# Substitutions in a minibinder against peptide-methionine (R)-S-oxide reductase

The target was peptide-methionine (R)-S-oxide reductase from an unclassified Pseudoalteromonas.

Target sequence: MKTCWTKHLTQEQKAVCEHGGTEYPHTGEYNNHFEKGVYACICCKLPLFDGDSKFKTGCGWPAFVKPFDNAVKYLVDETHGMKRTEVRCNKCDSHLGHVFDDGPTEEGTRYCINSICLSFDNYN

Starting binder sequence: DRAARKREMIQEYVEIMAFLTANGVDDESTPAEMWEVVKKHRASKAPSPAFRRLAEATSKEEFIRRIDEFFDAFERMMSQ

The two are predicted to dock like this:
């Protein structure tokens, strides 16, 4: 990940976006945020998730059914004896979170995303 | 529907940026460098309508005009 994408970030944002950390559950700005609009990468501003894709969970992080097509890329993460799929921004390579196969819709996916990696713009 | 038009343009923008990024374009790349990427791959893709409009440019100058107009339109849409 190039430092030109992260030079404007706070240390908390860098810890997650640049270094792959996870924000503490139930603390994120967008955890209980449900508005029409677009969630974009905080690093490079690429649009990532439509607000209509967001759904409520008890897990403590923003959850989405799907990203905009081609907005994210996927890496296998086998840490901690688990097989998870890491989700990154397809433009700047920012760590975003993970995707799971236990989603509520026919797509079957749940994108569990760190709120600190996102910004939001309304459809005004 | 304004929201639907925004979603459609966002999807087009993301598809174009994903393609360009996968082929080495970054935040310092010029429209002329983007032309070389698009020209090289125009026959090998199943493009979106927006990508196809860019790839159909017949000269570097036409491509630069089209991609600048596309980015300008996207930025105007997002600022509203």
């Amino acid at each position: 990940m190039k430092t030109c994408w992260t030079k404007h970030l706070t240390q908390e944002q860098k810890a997650v976006c640049e270094h792959g950390g996870t924000e503490y559950p139930h603390t994120g700005e967008y955890n209980n945020h449900f508005e029409k609009g677009v969630y974009a990468c905080i690093c490079c501003k690429l649009p990532l998730f439509d607000g209509d894709s967001k759904f409520k969970t008890g897990c403590g992080w923003p959850a989405f059914v799907k990203p905009f097509d081609n907005a994210v890329k996927y890496l296998v993460d086998e840490t901690h004896g688990m097989k998870r799929t890491e989700v990154r921004c397809n433009k700047c390579d920012s760590h975003l979170g993970h995707v799971f196969d236990d989603g509520p819709t026919e797509e079957g996916t749940r994108y569990c995303i760190n709120s600190i990696c996102l910004s939001f713009d309304n459809y005004n | 529907d304004r929201a639907a038009r925004k979603r459609e343009m966002i999807q087009e923008y993301v598809e174009i940026m994903a393609f360009l990024t996968a082929n080495g374009v970054d935040d310092e790349s010029t429209p002329a460098e983007m032309w070389e990427v698009v020209k090289k791959h125009r026959a090998s893709k199943a493009p979106s309508p927006a990508f196809r409009r860019l790839a159909e440019a017949t000269s570097k100058e036409e491509f630069i005009r089209r991609i600048d107009e596309f980015f300008d339109a996207f930025e105007r849409m997002m600022s509203q």

All structures and outcomes here were computed predictions, not laboratory measurements.

## Helix 1 and the amino terminus

The first variant carried V14W+E15L in helix 1 of the binder. In the starting design, the first incumbent, Val14 rested against target Pro47 and Ala71, and Glu15 lay near the like-charged target Asp69. With these substitutions, the complex was predicted to form far less readily. No reliable binding arrangement emerged. Tryptophan may have been too bulky for the space that valine filled, although its effect could not be separated from that of the leucine.

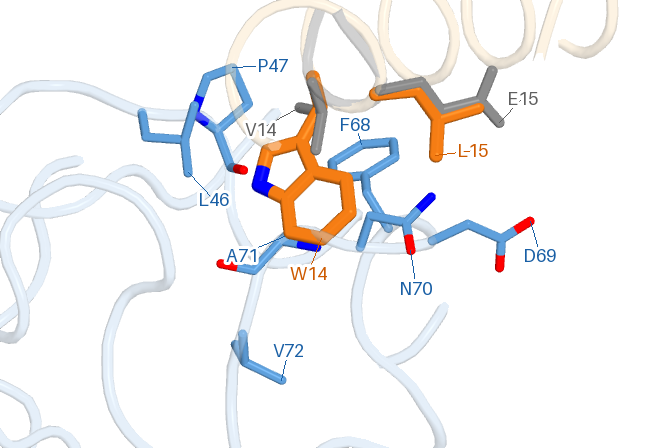
V14W+E15L laid onto the earlier design's pose, with old side chains in gray, new ones in orange, and target residues, including Pro47, Asp69 and Ala71, in blue. Each close-up shows one of several predicted models, with close polar atoms joined by dashes; the discussion ignores those that don't recur across predictions.

R2T+R7E replaced two binder arginines. Arg2 had touched target Asn124 and hydrogen-bonded to its backbone, while Arg7 had lain against target Tyr123 and formed salt bridges with Asp50 and Asp52. The incumbent was predicted to remain the better binder by a wide margin. The variant could not be placed on the target with confidence, plausibly because a glutamate facing two aspartates turned attraction into repulsion. Losing Arg2 may also have contributed.

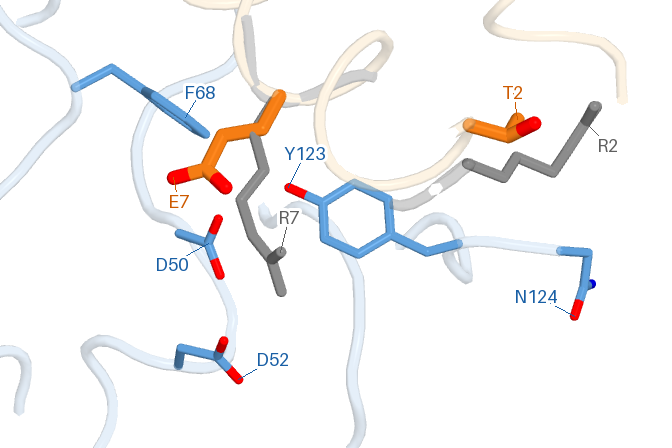
R2T+R7E laid onto the earlier design's pose, near target Asp50, Asp52, Tyr123 and Asn124.

In A3M+Q11R, the binder gave up Ala3, which touched target Tyr123, and Gln11, which contacted target Phe68 and Asp69 and hydrogen-bonded to the Asp69 backbone. Following these substitutions, predicted binding was essentially unaltered, and neither was kept. Met3 reached target Lys36 as well as Tyr123, whereas Arg11 only grazed Phe68. A gain at one site may have offset a loss at the other, or both may have mattered little.

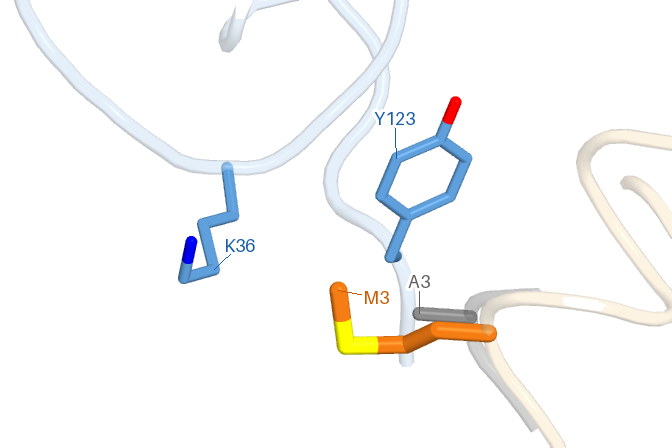
A3M beside target Lys36 and Tyr123.

## The end of helix 1 and the adjoining loop

D27I+Q80A altered binder Asp27, a loop residue lying against target Trp5, and the terminal Gln80, which only brushed target Asn124. In modelled binding, the variant was far inferior to the incumbent. It had no dependable bound structure. Isoleucine might seem a reasonable partner for tryptophan, so the contacts did not readily explain the loss; the loop may have needed aspartate's charge or shape.

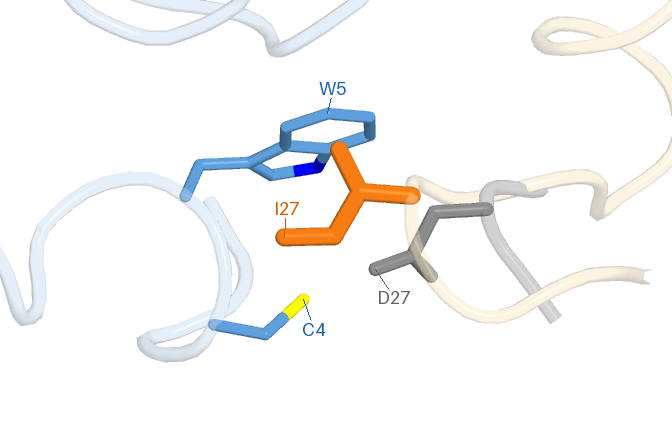
D27I beside target Cys4 and Trp5.

M17I changed a single helix 1 residue, which sat against target Leu46 and Lys91. The predicted outcome relative to the incumbent was a gain, and this variant became the new incumbent. Ile17 kept the same two partners. Being branched and less flexible than methionine, it may have fitted the leucine and the hydrocarbon stem of the lysine with less freedom to lose on binding.

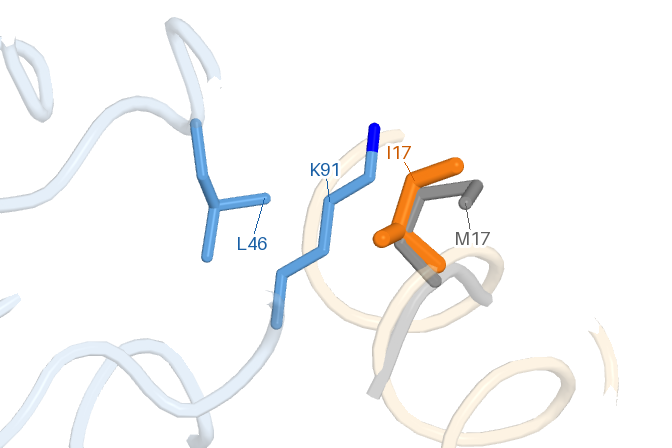
M17I beside target Leu46 and Lys91.

E28D shortened a binder loop residue that had no persistent contact with the target. Its computed effect on binding was essentially null, and the incumbent stayed. Asp28 was likewise unengaged, and the hydrogen bond from binder Lys6 to the backbone of target Asn124 disappeared, suggesting that this bond contributed little.

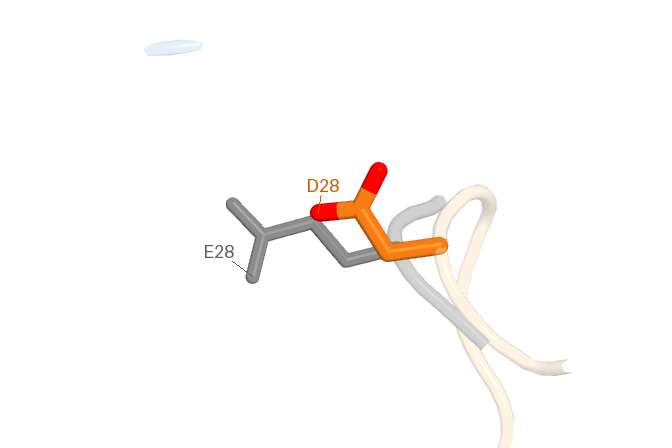
E28D, with no target residue close enough to be drawn.

## Helix 1 and its surroundings

M9F+V25Q+T30S changed one binder residue in helix 1 and two in the following loop, none in regular contact with the target. The complex was predicted to form about as readily as before, and the variant was not retained. The new side chains made no lasting contacts either. Binder Asp27 gained a salt bridge with target Lys91, which was apparently not enough to improve this combination.

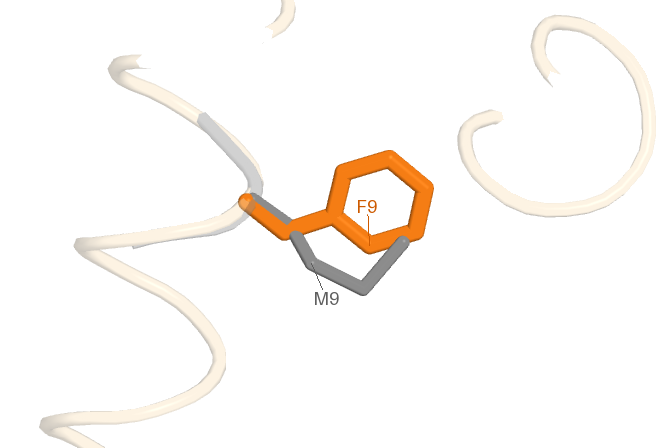
M9F, with no target residue within drawing range.

R2D+I10L+A18F spanned the binder's amino-terminal stretch. Arg2 had hydrogen-bonded to the backbone of target Asn124, Ile10 had nestled among target Val38, Pro47, Phe68 and Tyr123, and Ala18 had lightly touched target Asn70 and Asn90. The incumbent was expected to be much the better binder. Asp2 lost the hydrogen bond, Leu10 kept the same neighbors, Phe18 pressed against both asparagines, and binder Arg7 came away from Tyr123. The charge reversal, the altered shape at position 10 and an aromatic ring against polar amides were all plausible causes, but none was isolated.

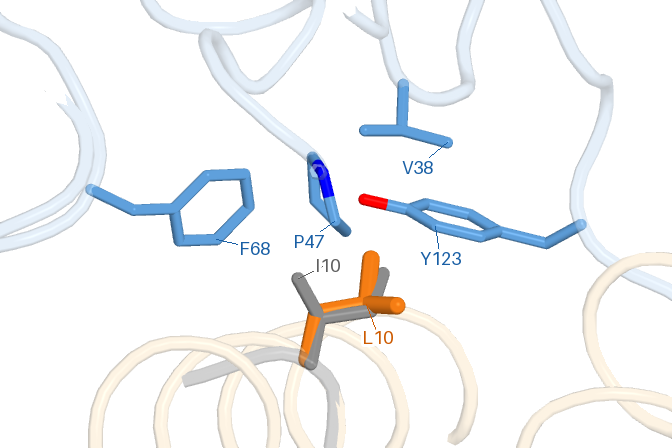
I10L among target Val38, Pro47, Phe68 and Tyr123.

M9F was then tested alone, replacing a binder methionine with no regular target partner. Following the substitution, modelled binding was about the same, and methionine stayed. Phe9 also failed to engage the target, so the exchange of one hydrophobic side chain for another probably left the interface undisturbed.

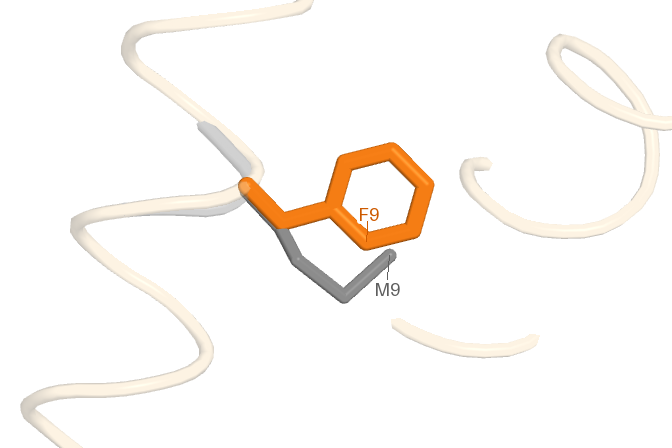
M9F as a single substitution, with no target residue near enough to show.

E15D+A18E altered binder Glu15, close to the negative charge of target Asp69, and Ala18, at the fringe of target Asn70 and Asn90. As a predicted binder, the variant was greatly inferior to the incumbent. Asp15 hydrogen-bonded to Asn70 and Glu18 lay against the same residue, but the binder shifted on the target. Its Ile10 lost target Tyr123, and its Lys6 lost the bond to Asn124. Both variants that enlarged Ala18 had now fared badly, hinting at limited room there, although each carried other substitutions.

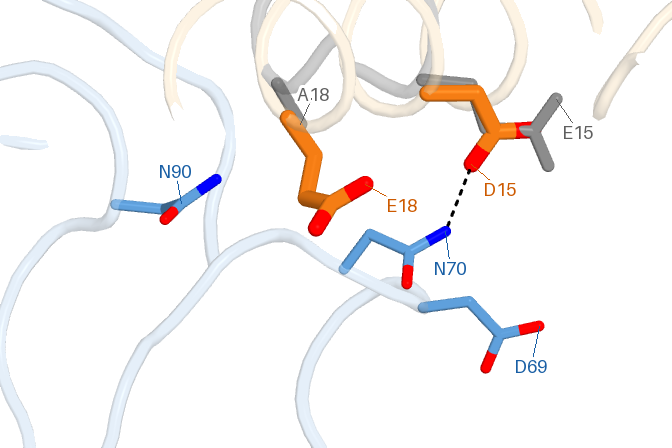
E15D+A18E beside target Asp69, Asn70 and Asn90.

## The surface around target Pro47

F74L replaced a phenylalanine in binder helix 4 that made only glancing contact with target Pro47. Against the incumbent, the computed binding outcome was a loss. Leu74 no longer reached the target consistently, and binder Arg7 was no longer near the like-charged target Lys36. These small changes explained little; the aromatic ring may have helped support the binder's helices behind the interface.

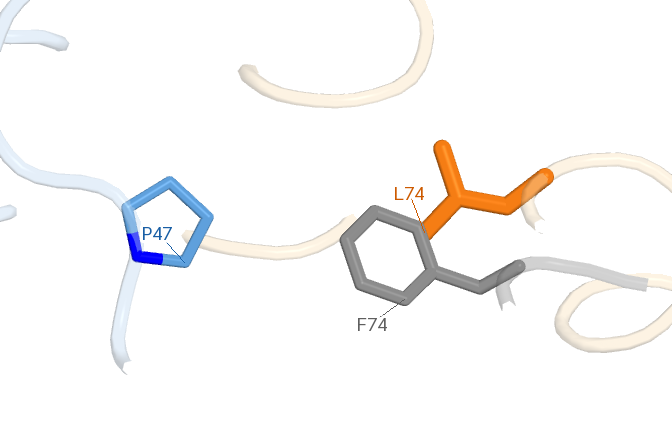
F74L beside target Pro47.

R7Y+I10N+I17L changed three positions along binder helix 1. Arg7 had paired with target Asp50 and Asp52, Ile10 had occupied the hydrophobic patch around target Pro47 and Phe68, and Ile17 had met target Leu46 and Lys91. The predicted effect on binding was strongly unfavorable. No trustworthy complex was obtained. Tyrosine could not replace the salt bridges, and asparagine offered a polar amide to a nonpolar surface, either of which could have accounted for the result. The part played by Leu17 was unresolved.

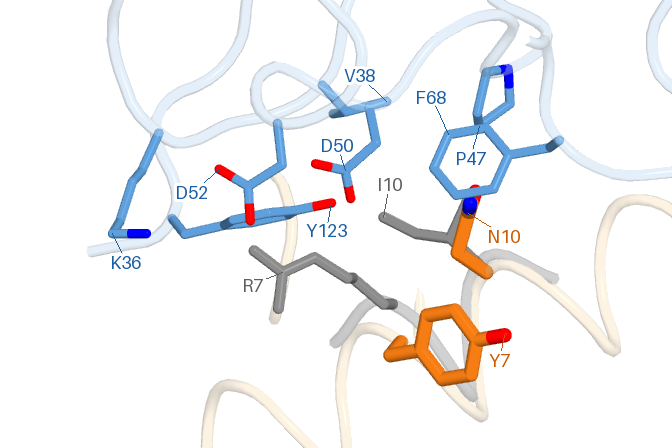
R7Y+I10N laid onto the earlier design's pose, near target Val38, Pro47, Asp50, Asp52, Phe68 and Tyr123.

## The target's Asp69–Asn70 loop and outlying binder positions

E15D+I64T shortened the binder glutamate near target Asp69 and replaced Ile64, a helix 4 residue outside the interface. The complex was expected to form about as readily as the incumbent's, and the pair was not adopted. Asp15 again hydrogen-bonded to target Asn70, which binder Val14 now also touched, while binder Lys6 lost its bond to target Asn124. Because E15D was tolerated here, A18E became the likelier cause of the large loss with E15D+A18E.

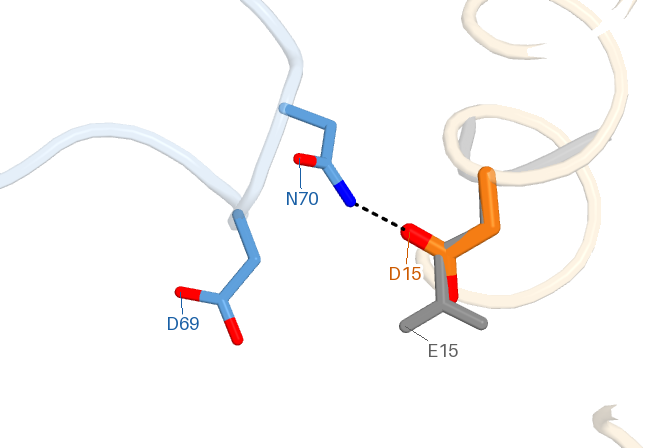
E15D, from E15D+I64T, beside target Asp69 and Asn70.

E15D+R53Y combined the same substitution with one at binder Arg53, which lay in helix 3 without a stable target contact. The incumbent was matched in predicted binding and remained in place. Tyr53 found no partner, and the contacts gained at target Asn70 and lost at Asn124 repeated those of the preceding variant. They therefore probably arose from Asp15, with no evident net benefit.

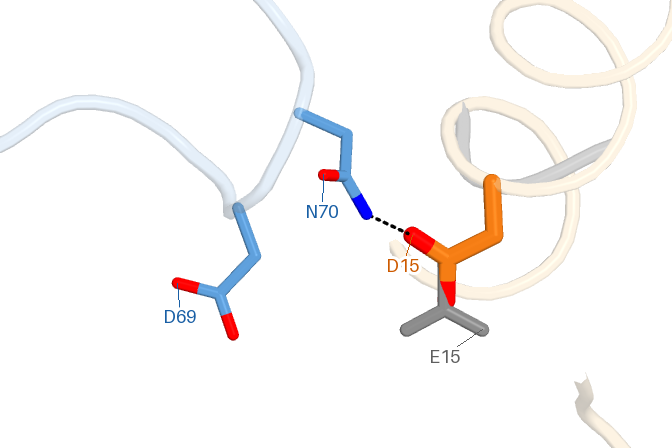
E15D, from E15D+R53Y, beside target Asp69 and Asn70.

E15D+V25Q+R53Y extended that pair to binder Val25, a loop residue that did not engage the target. Following the three substitutions, predicted binding was enhanced, and all were carried into a new incumbent alongside M17I. Binder Asp15 and Val14 contacted target Asn70, binder Asp27 formed a salt bridge with target Lys91, and neither Gln25 nor Tyr53 held a contact of its own.

Only V25Q distinguished this variant from the preceding one, and the same salt bridge had appeared with M9F+V25Q+T30S, so Gln25 may have repositioned the loop. Since that earlier variant brought no gain, the benefit seemed to require a combination, perhaps of the salt bridge and the Asn70 contacts.

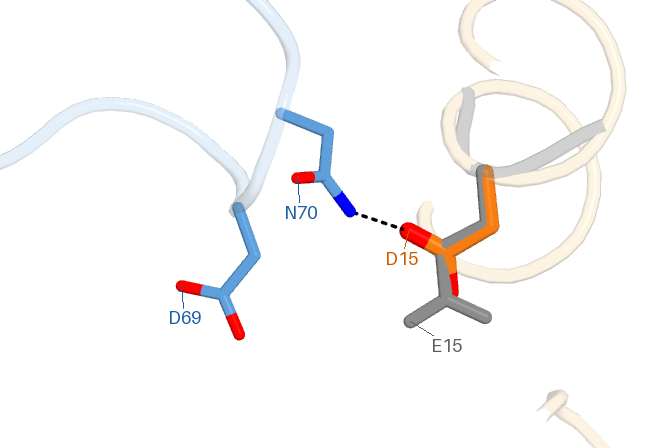
E15D, from E15D+V25Q+R53Y, beside target Asp69 and Asn70.

I64T was next applied alone, at the helix 4 position that lacked a target partner. In expected binding, the variant was on par with the new incumbent, and it was not kept. Thr64 stayed out of the interface. Binder Arg7 ceased to lie near target Lys36, suggesting that separating these like charges was worth little by itself.

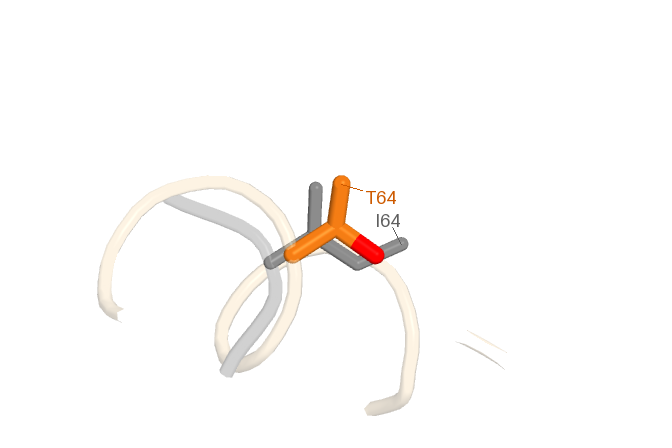
I64T, with no target residue close enough to appear.

E28D was repeated on the new incumbent, where binder Glu28 still had no consistent target contact. The modelled binding outcome was a wash, and glutamate was retained. Asp28 made no contact either, so side-chain length at this acidic position appeared unimportant in both backgrounds.

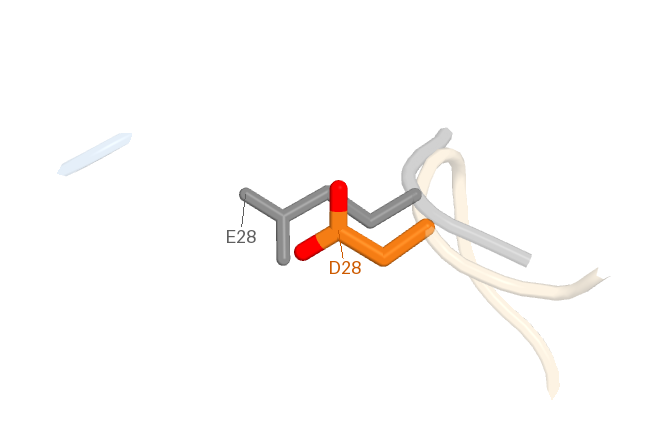
E28D, with no target residue in drawing range.

## The surface around target Tyr123

R7E+I10T+I17K replaced binder Arg7, the partner of target Asp50, Asp52 and Tyr123, together with Ile10 on the target's hydrophobic patch and Ile17 against target Leu46 and Lys91. The computed effect on binding was highly unfavorable. The variant had no credible placement on the target. Each substitution was a plausible mismatch: Glu7 would face two acids, Thr10 would offer less nonpolar surface, and Lys17 would put a positive charge beside a leucine and another lysine.

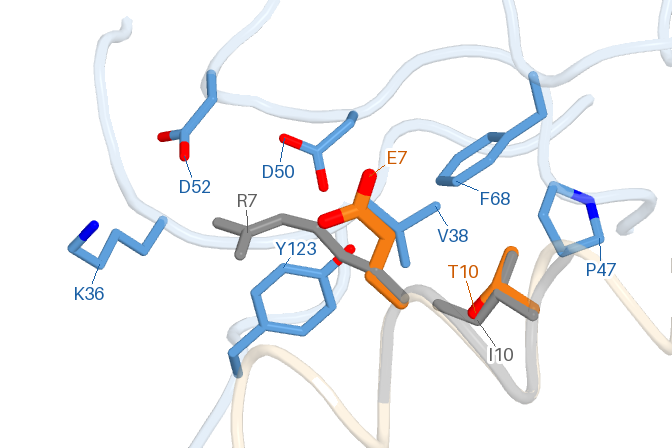
R7E+I10T laid onto the earlier design's pose, near target Val38, Pro47, Asp50, Asp52, Phe68 and Tyr123.

A3Y+H41Y placed tyrosines at binder Ala3, which touched target Tyr123, and His41, a loop residue with no sustained target contact. The complex was predicted to form more readily, and both substitutions were kept. Tyr3 lay against target Lys36 and Tyr123, Tyr41 remained unengaged, and binder Arg7 was no longer close to Lys36. The ring at position 3 may have suited the lysine's stem and the neighboring aromatic ring. However, Met3 had reached the same residues in A3M+Q11R without a gain, and an indirect effect of H41Y could not be excluded.

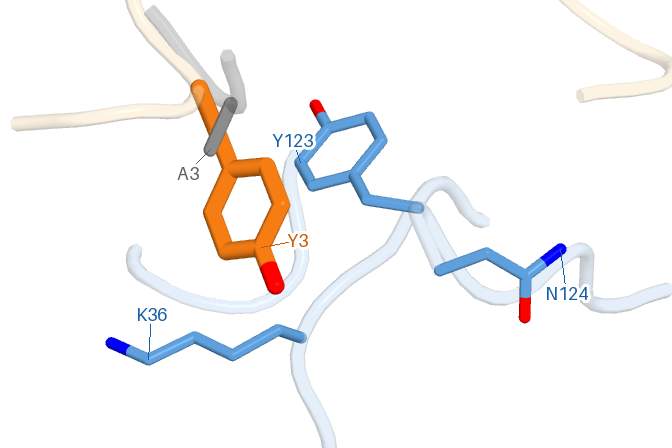
A3Y beside target Lys36, Tyr123 and Asn124.

## The whole interface

The best design overall carried A3Y+E15D+M17I+V25Q+H41Y+R53Y. It was predicted to bind far better than the starting design, and its interface was modelled with confidence.

Final binder sequence: DRYARKREMIQEYVDIIAFLTANGQDDESTPAEMWEVVKKYRASKAPSPAFRYLAEATSKEEFIRRIDEFFDAFERMMSQ

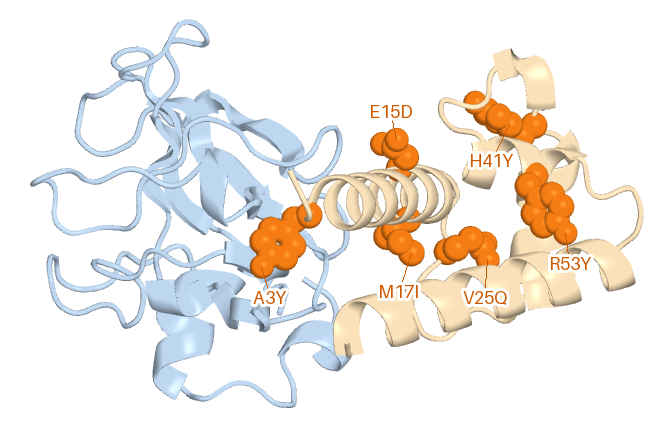
The final complex, with the target in pale blue, the binder in pale orange, and side chains that differ from the start as orange spheres.

The predictions favored an interface carried by binder helix 1. At its center, Arg7 supplied a positive charge for target Asp50 and Asp52, and three compact, branched hydrophobic residues followed: Ile10 on target Val38, Pro47, Phe68 and Tyr123, Val14 on Pro47, Asn70 and Ala71, and Ile17 on Leu46 and Lys91. Of these preferences, only isoleucine over methionine at position 17 was tested in isolation.

At the edges, the favored combinations had an aromatic binder Tyr3 against target Lys36 and Tyr123, a short polar Asp15 bonded to target Asn70, and acidic Asp26 and Asp27 paired with target Lys2 and Lys91, the latter pairing apparently helped by binder Gln25. Binder Phe74 was preferred to leucine despite its marginal contact.

The predictions disfavored variants that removed the binder's Arg2, Arg7 or Asp27, replaced Ile10, placed a charge at position 17, or enlarged positions 14 or 18, although each of those changes was tested only alongside others.